The binder covered a patch of helices and neighbouring loops on a DUF3574 domain-containing protein from Actinomycetes, a surface where nonpolar side chains lay among lysines and arginines. The binder, a 73-residue minibinder, met this patch with its strands and loops.

Target sequence: MLTRKTRSRIVASAAVLAVAAGTPQAYAALDGRPTPSSQAKSATVARGKPYINTRLYFGTGRPDGKPPVSDKQFLTFVDKHVTPKFPSGLTIQRGRGQWRDQDGRIGREGSYELSVLYPVSEARVHDADIEKIRSTYKRIFDQESVLRTDDNERADF

Starting binder sequence: SDDYELIAILIDKKGKTYLLYAEKDEDLPARKGYIVDENGKKYPVAVDEDYNLFMLEDNDEIDPDDLEMDLLN

This is the structural model for those sequences.
């Protein structure tokens, strides 16, 4: 008779691993009001206009022994899919993603952080642009996720 | 994924031709495929909705910006 204990062991193998390229977005709190942002630091300086700073984190590892995404491949993607939608400019920084897999080993890959700033008034149009960029990169380069963060900032050009 | 179709002929500046095979589902944000040169060598690619071609492995032989695409019906 197979014991009932066998079924409960499945729970013990559910290790949650943070993957640098695959970290799900945190669910936003629904407490009815945003907490004071870093922008609300008591002293009010009116320089600049309200913008969103969107950062995208692109992993470069590919499955099944495929070569990682190269600088040439990544920059071509940016030229074709990102720069045309943000002609005022963007910033790219190279980085390294690290995580712990469920075996406790450290995974590593090259990564890119891409930052764009756009007026809050244009947020709806650029949200669609950004989501298309994320889905297209994932499809082309076999990525599970492209991490997105958004910050409200005042920007002066 | 398994359903590739011939979608275009590509011609470089020297007149060399390639056949572009890609996934049939045009609603994908990018379609995986390959191009085949005159000697039968295959190069893995993706093509986006605007038919920009992305080489998925570095090579010294093919610059996608030098290719003219003749889409097939």
């Amino acid at each position: 008779m197979l014991t009932r204990k066998t079924r409960s062991r499945i729970v013990a193998s559910a290790a949650v691993l943070a993957v640098a390229a695959g970290t799900p977005q945190a669910y936003a709190a629904l407490d009815g009001r945003p907490t004071p942002s870093s922008q609300a630091k008591s002293a009010t300086v009116a320089r600049g206009k309200p913008y969103i700073n969107t950062r995208l984190y692109f992993g470069t590892g590919r499955p099944d022994g495929k070569p990682p995404v190269s600088d040439k491949q990544f920059l071509t993607f940016v030229d074709k899919h990102v720069t045309p939608k943000f002609p005022s400019g963007l910033t790219i920084q190279r980085g390294r993603g690290q995580w712990r897999d469920q075996d406790g080993r450290i995974g590593r890959e090259g990564s890119y952080e891409l930052s764009v700033l756009y007026p809050v008034s244009e947020a709806r149009v650029h949200d669609a642009d950004i989501e298309k960029i994320r889905s297209t990169y994932k499809r082309i380069f076999d990525q599970e996720s492209v991490l997105r963060t958004d910050d409200n900032e005042r920007a002066d050009f | 994924s398994d359903d590739y179709e011939l979608i275009a002929i590509l011609i470089d500046k020297k007149g060399k031709t390639y056949l572009l095979y890609a996934e049939k589902d045009e609603d994908l944000p990018a379609r995986k495929g390959y191009i085949v040169d005159e000697n039968g060598k295959k190069y893995p690619v993706a093509v986006d909705e605007d038919y920009n071609l992305f080489m998925l492995e570095d090579n010294d032989e093919i610059d996608p910006d030098d290719l003219e695409m003749d889409l097939l019906n």

Every structure and binding effect here was computed, and however plausible, none was measured. Each design was made from the running best, initially the starting binder, and compared with it.

The first design changed binder alanine 30 to glutamine. This strand alanine had rested against the target's Arg139 and Ile140, with a backbone hydrogen bond to Arg139. For binding to the target, the replacement was predicted to be highly detrimental, and it was dropped. No reliable complex emerged, perhaps because so close an approach left no room for a longer side chain.

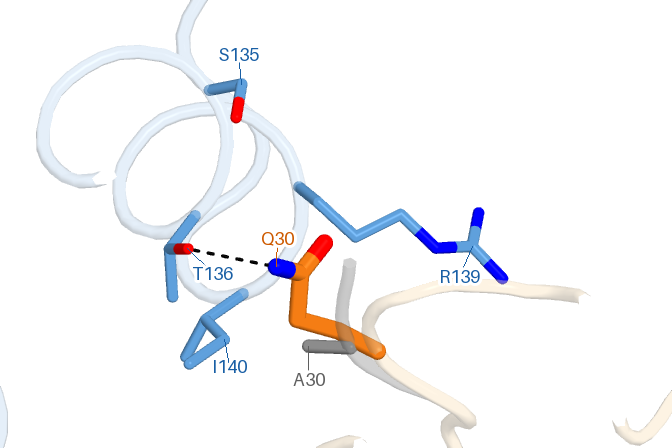
Alanine 30 to glutamine near target Arg139 and Ile140, with the old side chain gray, the new one orange and target residues blue. Here and below, any dashes link polar atoms that lie close in one sampled model; the text counts only contacts that most of the models share.

Next came binder alanine 30 to glutamate, at the same contact with target Arg139 and Ile140. The modeling suggested that this greatly loosened binding versus the running best, so alanine stayed. The binder again had no dependable placement. A negative charge might have suited the arginine, but size apparently mattered more.

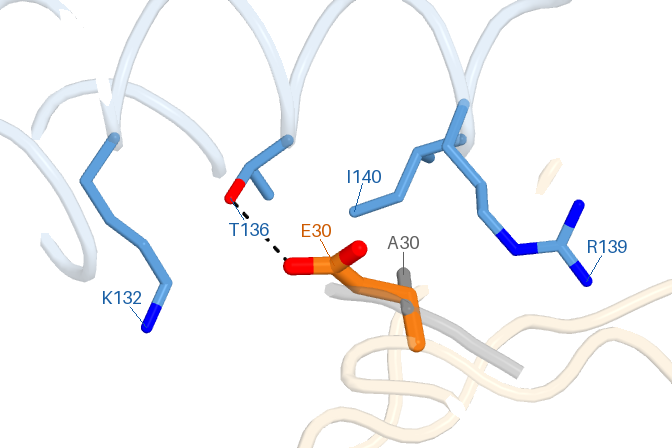
Alanine 30 to glutamate, with target Thr136, Arg139 and Ile140.

Binder proline 29 to tyrosine altered a loop residue that had leaned on the target's Thr136 and Arg139. Binding held about steady, per the model, and the running best kept its proline. The tyrosine lay against target Lys132, Ser135 and Thr136, while binder Lys32 lost its hydrogen bond to the backbone of target Arg139. The gains and losses may have cancelled.

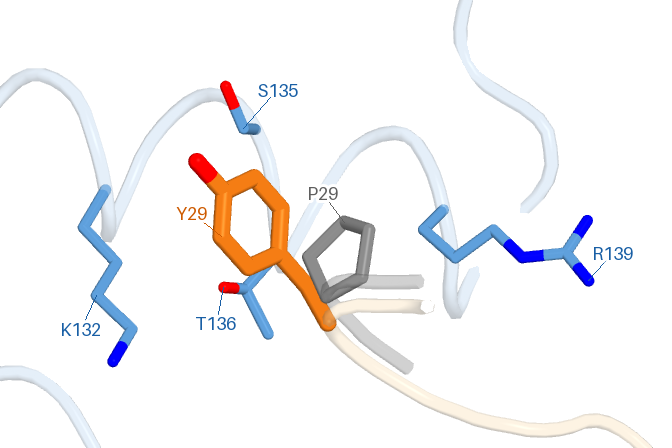
Proline 29 to tyrosine, with target Lys132, Ser135, Thr136 and Arg139.

The next replacement was binder leucine 56 to glutamate. This loop leucine had touched the target's Phe141 and made backbone hydrogen bonds to its Arg62 and Gln73. With glutamate swapped in, the design was predicted to be a stronger binder and became the running best. The backbone bonds survived, and the side chain traded Phe141 for a salt bridge with target Lys66. Binder Lys32 also gained a hydrogen bond to the backbone of target Ile140, though it lost some packing. Pairing an acid with a basic loop plausibly helped.

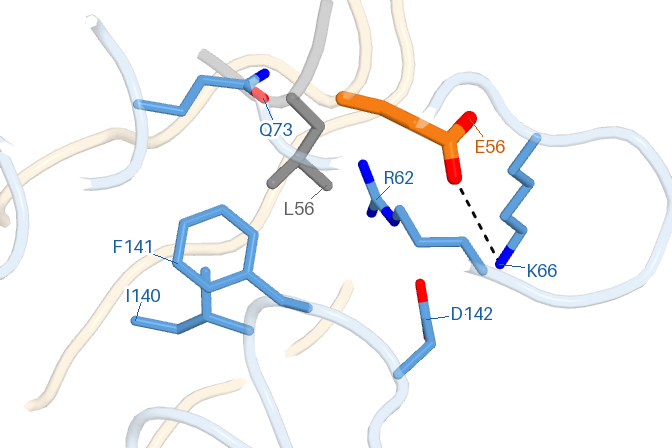
Leucine 56 to glutamate, with target Arg62, Lys66, Gln73 and Phe141.

Binder phenylalanine 54 to isoleucine changed a strand residue whose ring had sat against the target's Thr76, Phe77, Ile140 and Phe141. This design was expected to bind far less avidly than the running best and was set aside. The model could not place it with confidence. Isoleucine is also nonpolar, but its shorter, branched side chain probably could not cover the same surface.

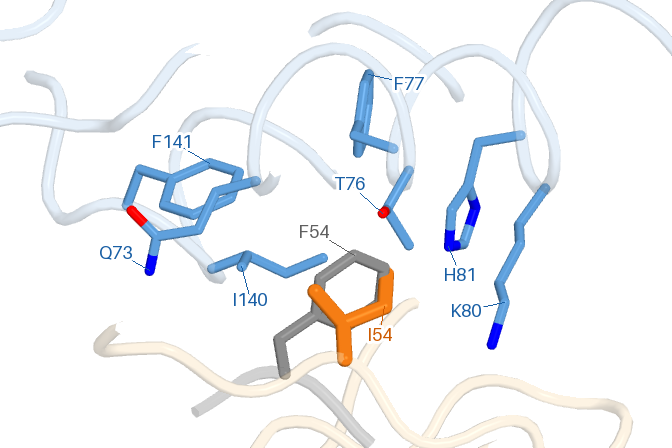
Phenylalanine 54 to isoleucine, with target Thr76, Phe77, Ile140 and Phe141.

Binder phenylalanine 54 to tryptophan addressed the same largely nonpolar cluster around target Phe77 and Phe141. For predicted binding, the replacement was highly beneficial, and it joined Glu56 in the running best. Tryptophan kept the old ring's partners and reached target Gln73 as well. Binder Asn52 gained a hydrogen bond to target Lys80, while binder Glu56 and Asp58 lost theirs to target Gln73 and Ser70, respectively. The broader ring likely filled the site well enough to outweigh those losses.

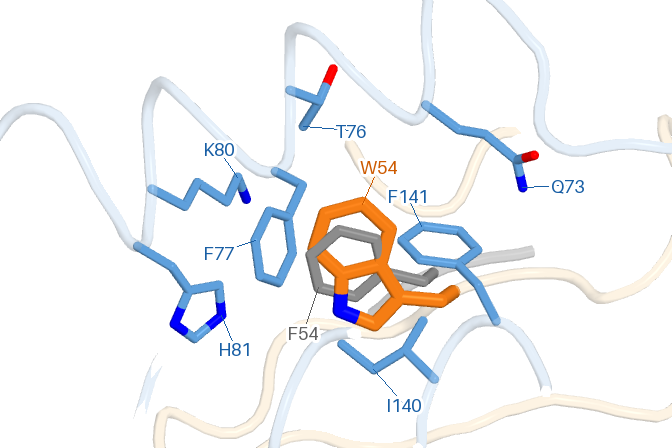
Phenylalanine 54 to tryptophan, with target Gln73, Thr76, Phe77, Ile140 and Phe141.

Binder arginine 31 to glutamate reversed the charge of a strand residue that had only grazed the target's Arg139. The modeled complex suggested looser binding than the running best, and the replacement was not kept. The glutamate found no lasting partner, and packing against target Arg139 shifted from binder Leu28 to Ala30. These contacts did not explain the decline, since removing a positive charge near an arginine would ordinarily seem helpful.

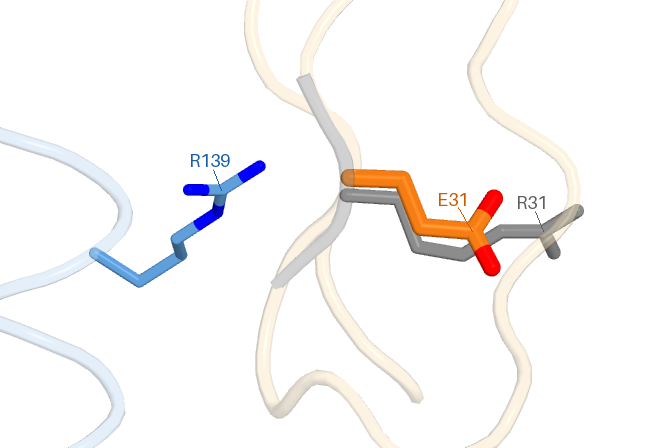
Arginine 31 to glutamate, with target Arg139.

Another design changed binder aspartate 48 to glutamine, on a strand where the aspartate had touched and hydrogen bonded to the target's His81. Binding dropped steeply, per the model, so aspartate remained. No credible bound arrangement was found. Glutamine can also form hydrogen bonds, which suggested that the histidine contact depended on aspartate's short reach, its charge, or both.

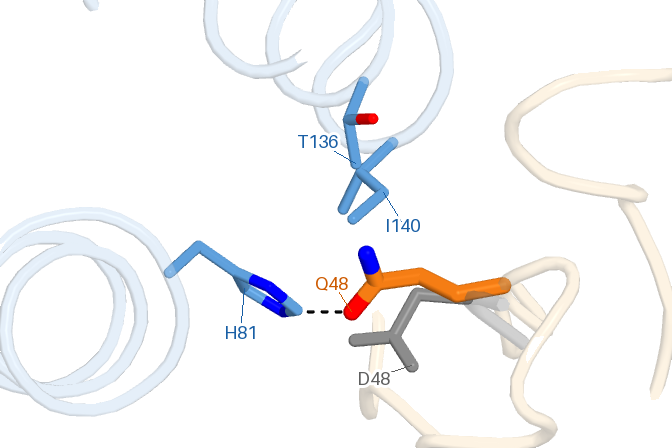
Aspartate 48 to glutamine, with target His81, Thr136 and Ile140.

Binder glutamate 57 to aspartate shortened a loop side chain that had rested on the target's Pro67. The swap yielded a stronger predicted binder, and the running best now carried Trp54, Glu56 and Asp57. The aspartate still touched Pro67, while neighbouring binder Asp58 recovered its hydrogen bond to target Ser70 and settled against Ser70 and Gln73. The benefit may therefore have been indirect, through a better-seated loop.

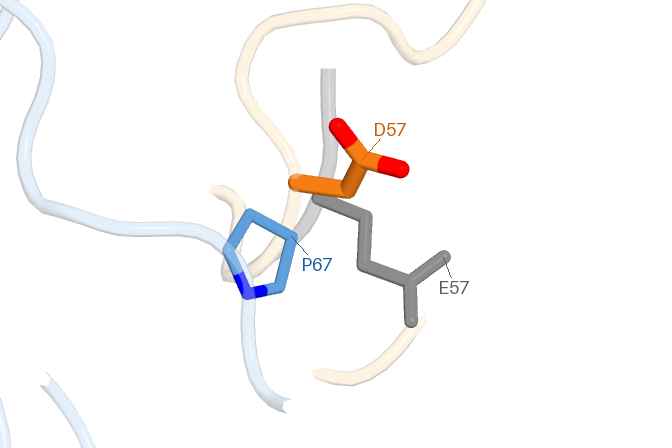
Glutamate 57 to aspartate, with target Pro67.

Binder glutamate 23 to proline replaced a strand residue that had formed a salt bridge with the target's Arg139. The design was expected to bind less avidly than the running best and was discarded. Proline made no persistent target contact, and farther off, binder Asp58 lost its hydrogen bond to target Ser70. The missing charge pair was the likeliest cause, although proline also tends to disturb strands.

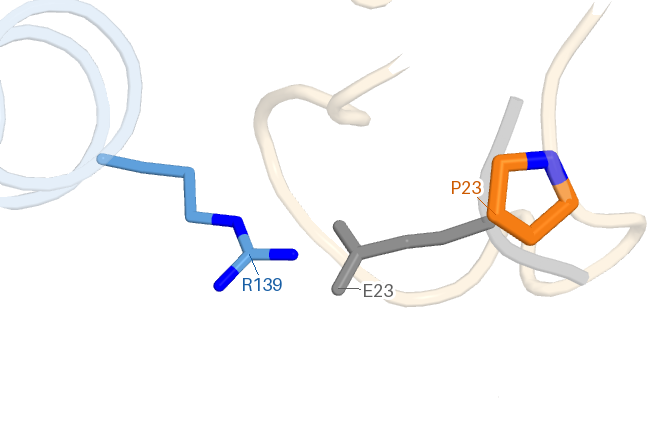
Glutamate 23 to proline, with target Arg139.

Binder glutamate 23 to isoleucine exchanged the same salt-bridge partner of target Arg139 for a nonpolar side chain. For binding, the replacement was computed to be strongly detrimental, and glutamate stayed. Isoleucine only brushed the arginine, and binder Trp54, Glu56 and Asp57 each lost some packing, though binder Asp65 gained a salt bridge with target Lys72. Since isoleucine suits strands, the lost charge seemed the common problem, but it did not explain why this drop exceeded proline's.

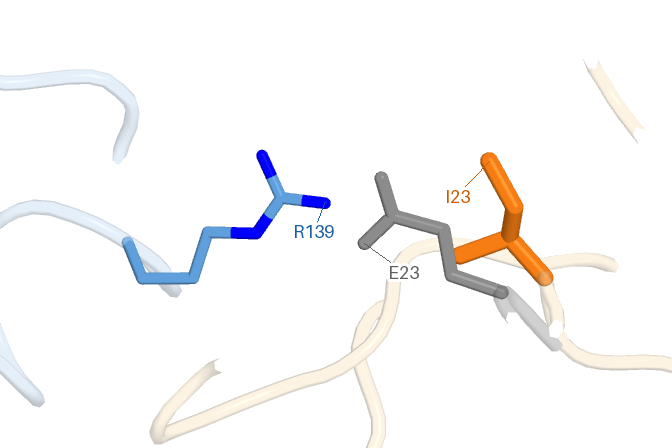
Glutamate 23 to isoleucine, with target Arg139.

The following replacement was binder tryptophan 54 to tyrosine. In the running best, the tryptophan had lain against the target's Thr76, Phe77, Lys80, Ile140 and Phe141. The modeled complex suggested that tyrosine loosened binding greatly, so tryptophan was retained. Tyrosine hydrogen bonded to target His81 but, of the old partners, kept only Phe77 and Ile140. A new polar bond apparently could not make up for broad packing.

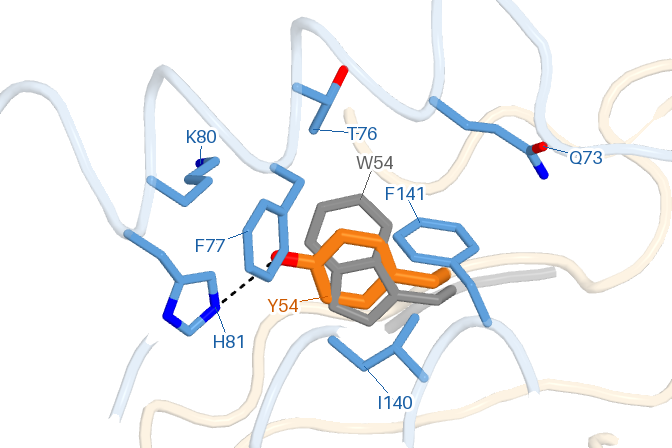
Tryptophan 54 to tyrosine, with target Thr76, Phe77, His81, Ile140 and Phe141.

Binder glutamate 23 to methionine put a flexible, uncharged side chain where the acid had paired with target Arg139. Binding fell, per the model, and the running best stood. Methionine held no stable contact with the target, and binder Ala30, Trp54 and Glu56 lost some packing. Similar length without the charge seemed insufficient, in keeping with the other replacements here.

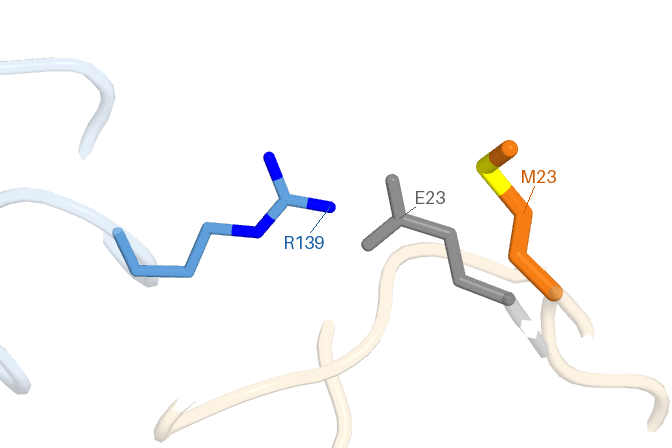
Glutamate 23 to methionine, with target Arg139.

Binder glutamate 56 to leucine restored the starting residue. The glutamate had made a backbone hydrogen bond to target Arg62 and a salt bridge with target Lys66, but also sat near the like-charged target Asp142. With leucine swapped in, the design was predicted to bind much like the running best, which kept Glu56. Leucine retained only the backbone bond, and binder Lys32 traded its hydrogen bonds to the target backbone for packing on target Ile140. Relief of charge repulsion may have offset the lost bridge. With Trp54 and Asp57 present, glutamate's earlier advantage was no longer evident.

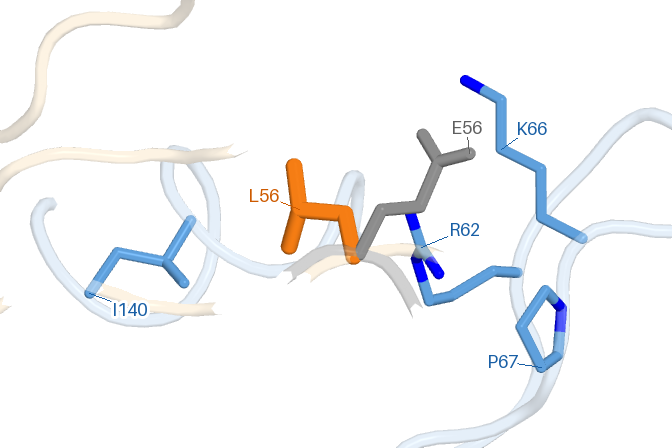
Glutamate 56 to leucine, with target Arg62, Lys66 and Pro67.

Binder alanine 30 to isoleucine enlarged a residue that had touched target Ile140 and hydrogen bonded through its backbone to target Arg139. This design was expected to bind far less avidly than the running best and was not carried forward. It gave no trustworthy complex. Polar, acidic and nonpolar replacements had now fared alike here, pointing to lack of space.

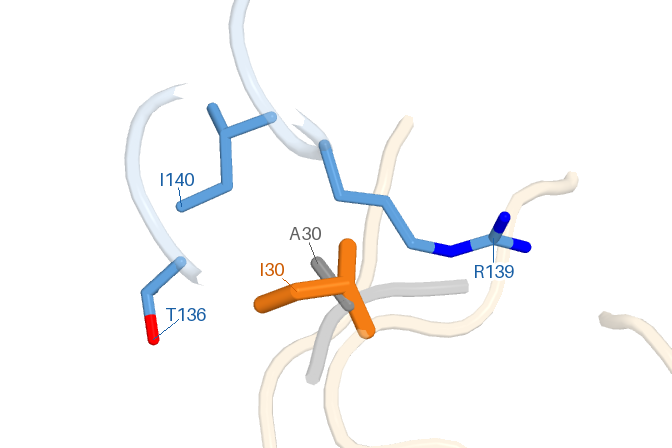
Alanine 30 to isoleucine, with target Thr136, Arg139 and Ile140.

Binder lysine 32 to valine changed a strand residue that had hydrogen bonded to the backbone of target Arg139 and Ile140 and formed a salt bridge with target Asp142, despite lying near the positive target Arg62. For predicted binding, the replacement was severely detrimental, and lysine stayed. The binder's position became uncertain. Short, nonpolar valine presumably could supply neither the reach nor the charged amine behind those bonds.

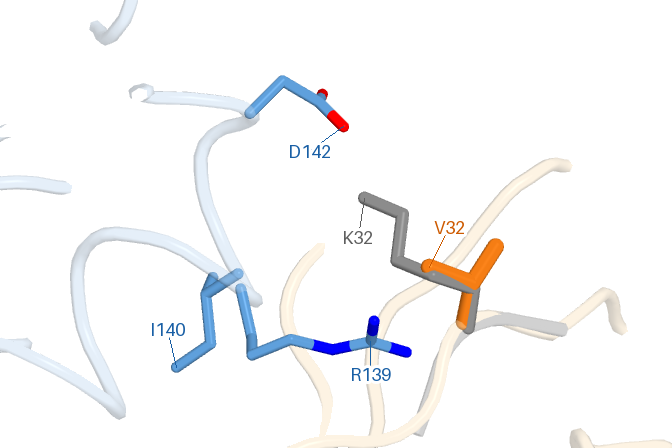
Lysine 32 to valine, laid onto the earlier design's pose, with target Arg139, Ile140 and Asp142.

Binder alanine 46 to asparagine altered a strand residue that had nestled against the target's Ile140. The modeled complex suggested much looser binding, and the running best was unchanged. Asparagine still touched Ile140 and hydrogen bonded to its backbone, but binder Lys32 lost its own bond to that backbone, and binder Glu56 lost packing on target Lys66. The larger, polar side chain may have displaced a more useful partner.

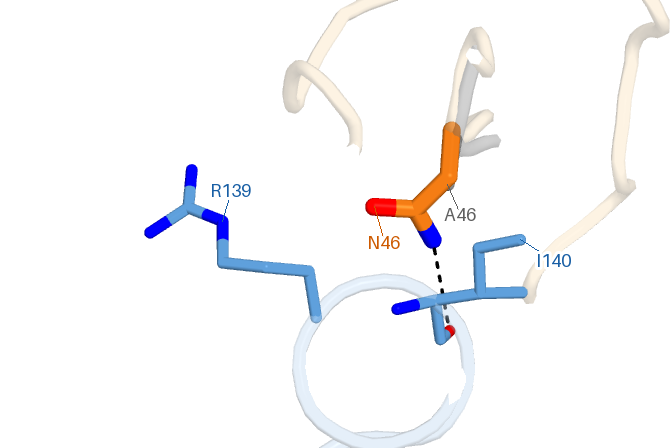
Alanine 46 to asparagine, with target Arg139 and Ile140.

The best design overall combined phenylalanine 54 to tryptophan, leucine 56 to glutamate and glutamate 57 to aspartate. It was predicted to bind far better than the starting binder, with a confidently modeled interface.

Final binder sequence: SDDYELIAILIDKKGKTYLLYAEKDEDLPARKGYIVDENGKKYPVAVDEDYNLWMEDDNDEIDPDDLEMDLLN

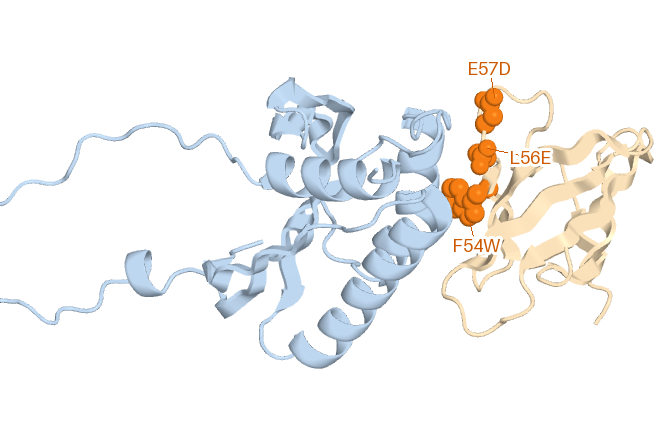
The whole final complex, with the target pale blue, the binder pale orange and the side chains that differ from the start as orange spheres.

Against this target, the predictions favored a broad aromatic ring at binder position 54, with tryptophan covering target Thr76, Phe77, Lys80, Ile140 and Phe141. Beside target Arg139 and Ile140, they favored small alanines at binder positions 30 and 46. Around these, they favored matched polar partners: binder Glu23 for target Arg139, binder Lys32 for target Asp142 and the backbone just before it, and binder Asp48 for target His81. In the binder's loop, the shorter Asp57 was preferred next to target Pro67, while position 56 ultimately accepted glutamate or leucine, and position 29 tolerated tyrosine.

The predictions argued against enlarging the binder's alanines at 30 and 46, putting isoleucine or tyrosine in place of its tryptophan, removing the charges at 23, 32 or 48, and making Arg31 acidic. They also cautioned against accepting a new hydrogen bond at the expense of existing packing or backbone contacts.